# A nanobody against tRNA pseudouridine synthase B

The nanobody covers a patch of Bacteroidota tRNA pseudouridine synthase B made of beta strands, neighbouring loop residues and a short helical turn. Aliphatic side chains lie there among polar and charged ones.

Target sequence: MNFKTGEVLYFNKPLEWTSFNLVAKVRGALRKKLNVKKIKVGHAGTLDPLATGVMIICTGKATKRIEEFQYQTKEYIANIKLGATTPSYDLEHEIDATYPTSHLTKELVEKTLKSFIGEIQQIPPSFSACKIEGKRAYDLARKGEEVNLKPKLLVIDDIELLDCNLPDISIRVVCSKGTYIRALARDIGEALNSGAHLTGLIRIRVGNITLDDCMDPDNFYEWLDSQEIEEE

Starting nanobody: QVQLVESGGGMVQPGGSLRLSCAASGFTFRFAIMSWVRRAPGKGPEWVSTISYAGKKINYADSVKGRFTISRDNAKNTLYLQMNSLKPEDTALYYCAAEDLVNGRYHWGQGTQVTVSS

Computed backbone of the complex, before any changes:
Amino acid sequence: MNFKTGEVLYFNKPLEWTSFNLVAKVRGALRKKLNVKKIKVGHAGTLDPLATGVMIICTGKATKRIEEFQYQTKEYIANIKLGATTPSYDLEHEIDATYPTSHLTKELVEKTLKSFIGEIQQIPPSFSACKIEGKRAYDLARKGEEVNLKPKLLVIDDIELLDCNLPDISIRVVCSKGTYIRALARDIGEALNSGAHLTGLIRIRVGNITLDDCMDPDNFYEWLDSQEIEEE
Amino acid sequence: QVQLVESGGGMVQPGGSLRLSCAASGFTFRFAIMSWVRRAPGKGPEWVSTISYAGKKINYADSVKGRFTISRDNAKNTLYLQMNSLKPEDTALYYCAAEDLVNGRYHWGQGTQVTVSS
């Protein structure tokens, strides 16, 4: 292993960690192990604190490859509650509105999910940048007049209904860079003439990297101690 | 209606082999971590082996390493346990277990009896 010339590490991000918490843990461990004041460490795509799953971490010169991973196709399992929204469209906030669900059927849900496959226009959720990434949220608040959440063209390659116990559903989503699954849940709820929010989110794949390729961050120090570290 | 149905148990002499199967239905098998757990007479449950979603990560209890092989066929929704060099200590009711990633639930079968006796 040579973390300065660059390594690509795969983690399963734990629930309630920020992406920055994971990067900070990796960077801190490497500084200590290598006895250096600084080393480049970055991640290749943010996960919300209430999401888990594949997080790609690049070290040293491998940080130049971060954009390569960011453009990879993503795959998620999303648990969705129909009939209610929260301000963030996940469990970071309490329910702010309820909606009818008596008209919902498995068949209607499946038909509606299929209508999202292909190219879609998605308005990003306003809370995703503001609450989790401090400086960006602060900058956006200061420039409130300059920030309009523009629709973004995204590609949904596939959606599969995995479980349907109404008003709860679970779906598999294969999608492009920049897709916000919280926004997708919002939009599915609206298309069903109801509301929706995430109750769980797992990123199970980034490109060819799956959960099977990932380590638990709790094992990182022990794993790192077992590695042969090459001299520059 | 989740179902895990084990089969392939029976009586075998020490040194013999058996292959257990577990047929799964009612959940998304390819998104479940699958395990074998056994319960010997008069004892509590003992973890035997676990296999990850795609089969890239496999773990065994020390007592069965080198003798047992876990595998899965996601196209057939079936989990397997090849048991070689069986010992009297392997006598137990063998359960198939699933940790379902989609909903976070655990599923258990009814078990299949394995008896190793001279």

The target's strands contribute I77, N79, L162, D163, R172 and I204, among others, while L211, D212 and D213 form the turn. Numbering is sequential along each chain and follows no antibody scheme. All structures and binding effects described here are computed, not measured. Each mutant is compared with the working design, the best so far, which at first is the starting nanobody.

## F31->E

In the binder's CDR1, F31 rests against target I77, L162, R172 and I204. With glutamate there, the modelled interface deteriorates sharply, and no reliable binding arrangement emerges. Burying a charge among aliphatic side chains probably costs more than R172 can repay.

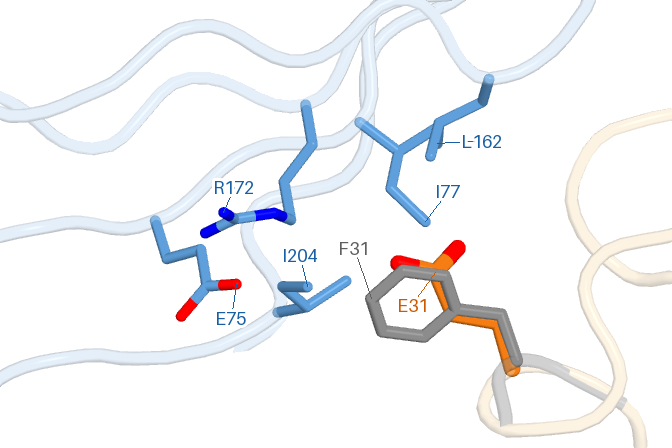
F31->E laid onto the earlier design's pose, with the old side chain gray, the new one orange, and target E75, I77, L162, R172 and I204 blue. These views use one predicted model apiece and draw its polar contacts as dashes; the discussion ignores those that don't recur across predictions.

## S52->G

S52 in CDR2 hydrogen-bonds to target D212. The swap to glycine improves the modelled interface, and this mutant becomes the working design. G52 only grazes D212, but binder Y53 gains hydrogen bonds with I204 and D212, and binder A54 meets T210, while binder L101 loosens from I202. Removing the side chain may let CDR2 settle more closely.

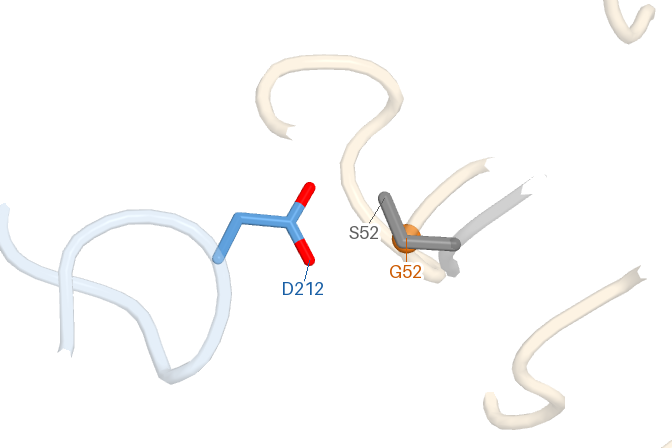
S52->G beside target D212.

## F31->Y and A54->G

Binder F31 occupies the patch around target I77, while binder A54 lies against T210 and D212. When both are swapped, the modelled interface deteriorates, so neither swap is kept. Y31 retains the ring's contacts and adds hydrogen bonds to target E75 and R172. G54 keeps its backbone bond to D212 but loses the packing. The missing methyl group may be responsible, though this pair alone cannot show it.

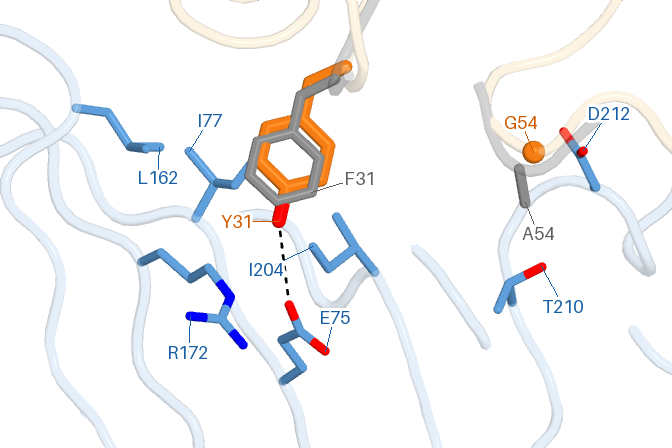
F31->Y and A54->G with target E75, I77, L162, R172, I204, T210 and D212.

## L101->D

L101 in CDR3 makes only glancing contact with target I77, I202 and L211. Aspartate makes the modelled interface deteriorate severely, leaving no dependable placement for the binder. Even a lightly engaged position seems unable to carry a carboxylate beside these nonpolar residues.

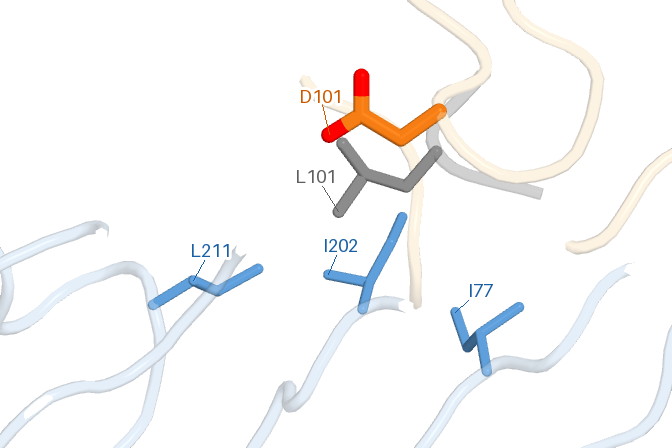
L101->D near target I77, I202 and L211.

## Y53->H and N103->L

Binder Y53 leans on target T210 and L211 and hydrogen-bonds to the backbones of I204 and L211, whereas binder N103 has no lasting partner. The modelled interface improves, and both swaps are carried forward. H53 sits against I204 and preserves a backbone bond to D212, while L103 reaches target D163. Either a better-fitting ring or the added CDR3 contact could account for the gain.

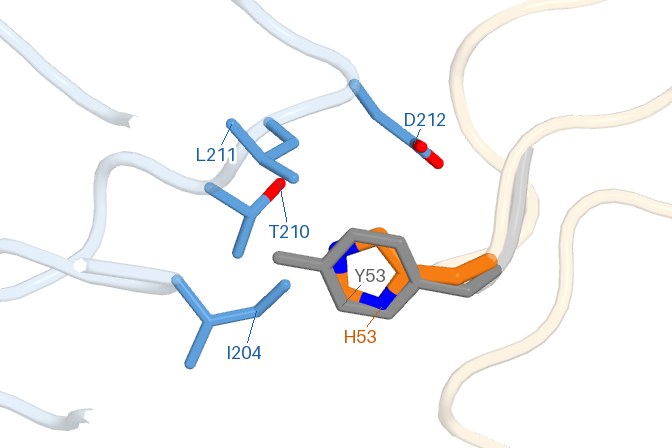
Y53->H with target I204, T210, L211 and D212.

## V102->W

Binder V102 nestles against target I77 and L162, its backbone hydrogen-bonded to N79. With tryptophan, the modelled interface deteriorates greatly. W102 keeps those contacts and extends to D163 and S170, while binder L103 loses D163 and binder R105 forms a salt bridge with it. The bulky ring may force CDR3 into a less favorable arrangement despite the extra contacts.

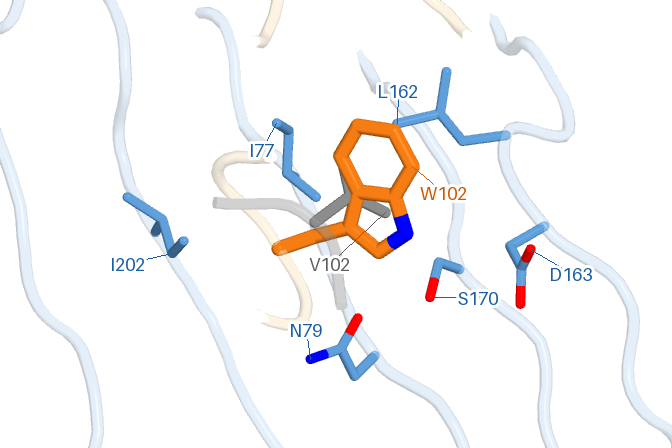
V102->W among target I77, N79, L162, D163, S170 and I202.

## A54->R

Binder A54 touches target T210 and D212. A large deterioration of the modelled interface follows the swap to arginine. R54 holds both contacts and forms a salt bridge with target E75, but also approaches target R205. Repulsion, or the cost of accommodating a long side chain, plausibly outweighs the new ion pair.

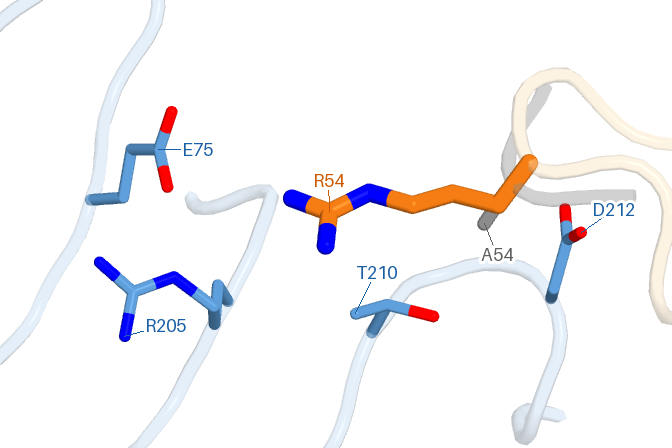
A54->R with target E75, R205, T210 and D212.

## H53->K

Binder H53 contacts target I204 and bonds through its backbone to D212. On the swap to lysine, the modelled interface deteriorates steeply, and the binder finds no convincing position. A flexible, charged chain is probably a poor substitute for a ring beside I204.

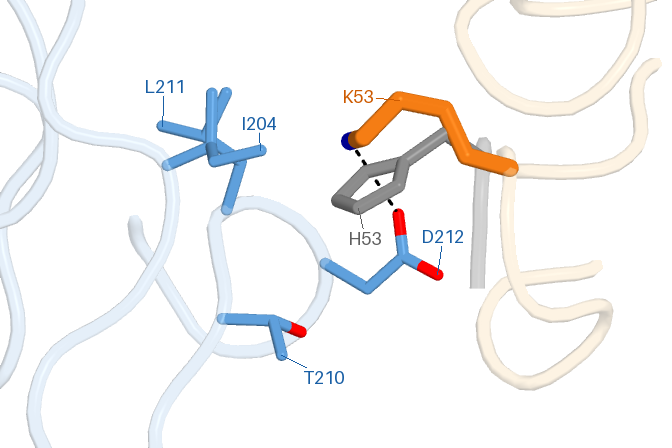
H53->K near target I204, T210, L211 and D212.

## T28->S and L103->F

T28 in CDR1 brushes target L162, and binder L103 lies against D163. In this double mutant the modelled interface deteriorates markedly. Both new residues keep the old contacts, but binder V102 loses its hold on L162. The larger ring may disturb its neighbour, although the two swaps are not separated.

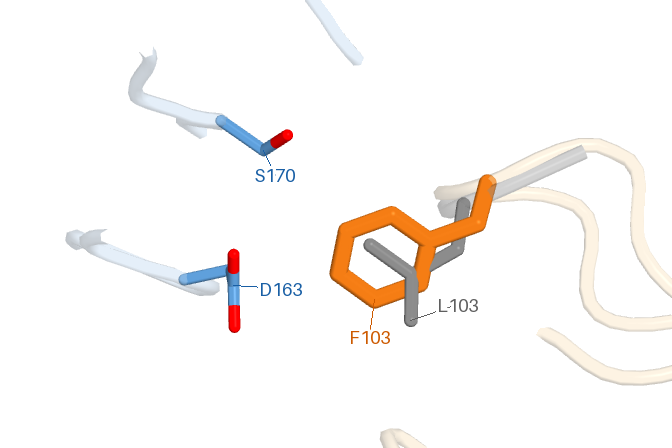
L103->F beside target D163 and S170.

## L103->I

Binder L103, in contact with target D163, is exchanged for its isomer. The modelled interface is essentially unchanged, and leucine stays. I103 meets D163 too, suggesting that either branching pattern fits at this size.

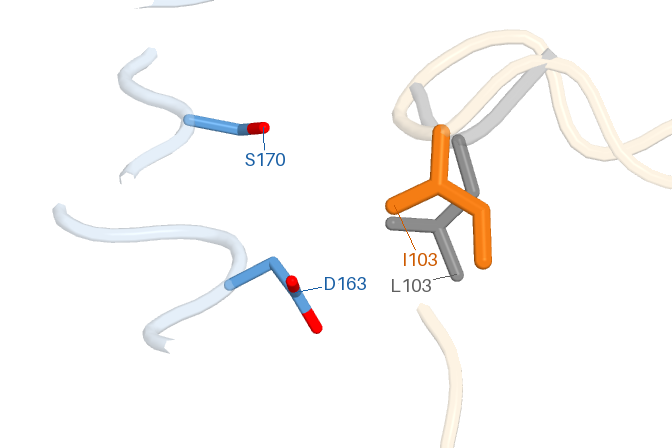
L103->I beside target D163 and S170.

## E99->K

E99 in CDR3 has no persistent contact with the target. Reversing its charge improves the modelled interface, and K99 joins the working design. Lysine finds no steady partner either, so direct contacts do not explain the result. Longer-range attraction to a site rich in acidic residues is one possibility.

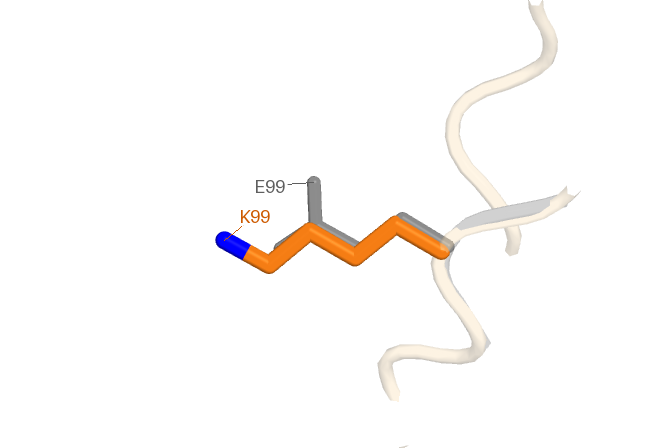
E99->K, with no target residue close enough to be drawn.

## T28->Y

Binder T28 only skims target L162. With tyrosine in its place, the modelled interface deteriorates. Y28 engages L162 more fully, while binder H53 shifts from I204 to L211. The added contact may come at the expense of the fit of CDR2.

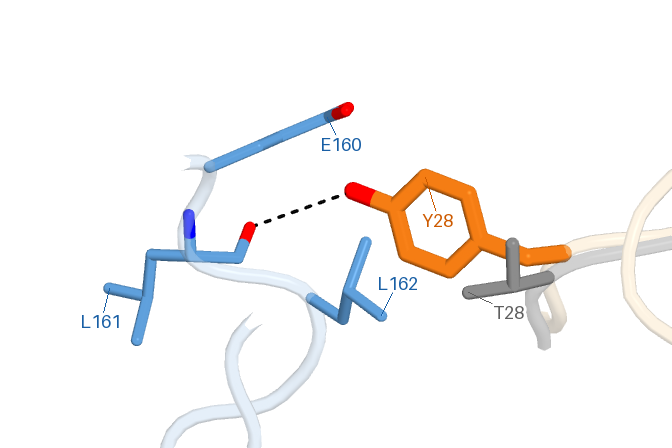
T28->Y with target E160, L161 and L162.

## F31->Y

Binder F31, still against target I77, L162, R172 and I204, now receives a hydroxyl with no accompanying swap. The modelled interface holds about level, and phenylalanine is retained. Y31 again hydrogen-bonds to E75 and R172, perhaps just repaying the cost of removing water from these groups. This points to A54->G as the liability in the earlier pair, although the working design has since changed.

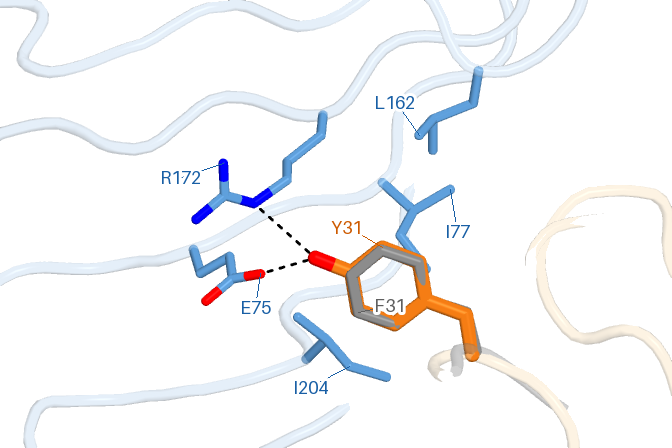
F31->Y among target E75, I77, L162, R172 and I204.

## V102->T

Binder V102 contacts target I77, L162 and N79, and threonine offers a similar shape with a hydroxyl replacing one methyl. The modelled interface deteriorates heavily. T102 keeps L162 but loses I77 and the backbone bond to N79, and binder H53 parts from I204. A fully nonpolar side chain seems necessary to seat this part of the loop.

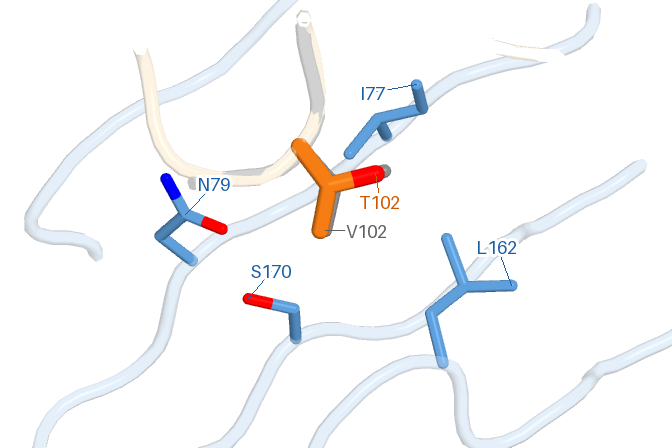
V102->T with target I77, N79, L162 and S170.

## H53->Y and V102->L

Binder H53 rests on target I204, and binder V102 on I77 and L162. Together these swaps make the modelled interface deteriorate sharply, and neither is adopted. Y53 contacts L211 and bonds to the backbone of I204, while L102 additionally reaches S170. Elsewhere, binder K57 loses its bond to C214 and binder L103 leaves D163. Crowding at position 102 would echo the tryptophan mutant, but the restored tyrosine may also contribute.

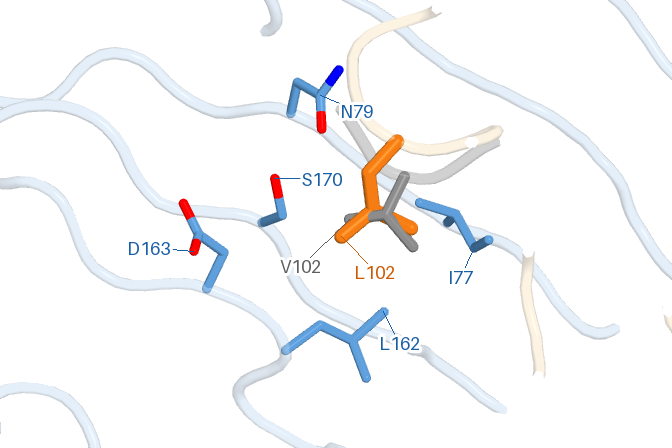
V102->L with target I77, N79, L162, D163 and S170.

## What the target asks of a binder

The highest-ranked design carries S52->G, Y53->H, E99->K and N103->L. Its interface is modelled with confidence and is predicted to be far better than that of the starting nanobody.

Final sequence: QVQLVESGGGMVQPGGSLRLSCAASGFTFRFAIMSWVRRAPGKGPEWVSTIGHAGKKINYADSVKGRFTISRDNAKNTLYLQMNSLKPEDTALYYCAAKDLVLGRYHWGQGTQVTVSS

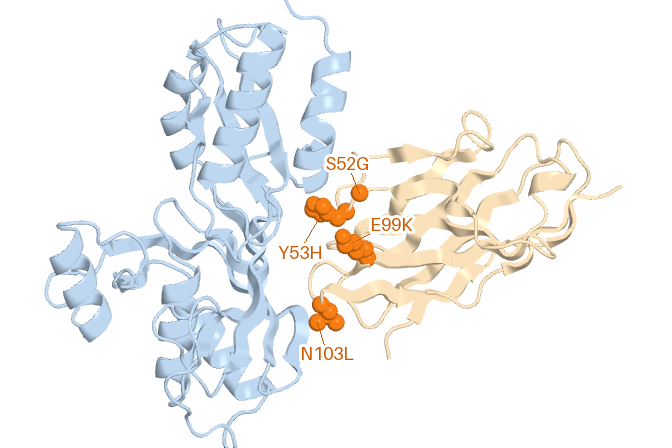
The whole final complex, with the target pale blue, the binder pale orange and the side chains that differ from the start as orange spheres.

All three binder loops carry the interface. In CDR1, R30 pairs with target E160, and F31 covers I77, L162, R172 and I204. The predictions favor an aromatic ring at 31, either phenylalanine or tyrosine.

In CDR2, the backbone from H53 to K57 hydrogen-bonds to target D212, while K56 pairs with D213 and K57 bonds to the backbone of C214. The favored combination is glycine at 52, histidine at 53 and alanine at 54.

In CDR3, the predictions favor small, nonpolar valine at 102, against target I77 and L162 with its backbone bonded to N79. They also favor leucine at 101, leucine or isoleucine at 103, and lysine over glutamate at 99.

They disfavor acidic residues at binder positions 31 and 101, long basic ones at 53 and 54, tyrosine at 28, and added bulk or polarity at 102. On this surface, matching size and polarity appears to matter more than adding contacts.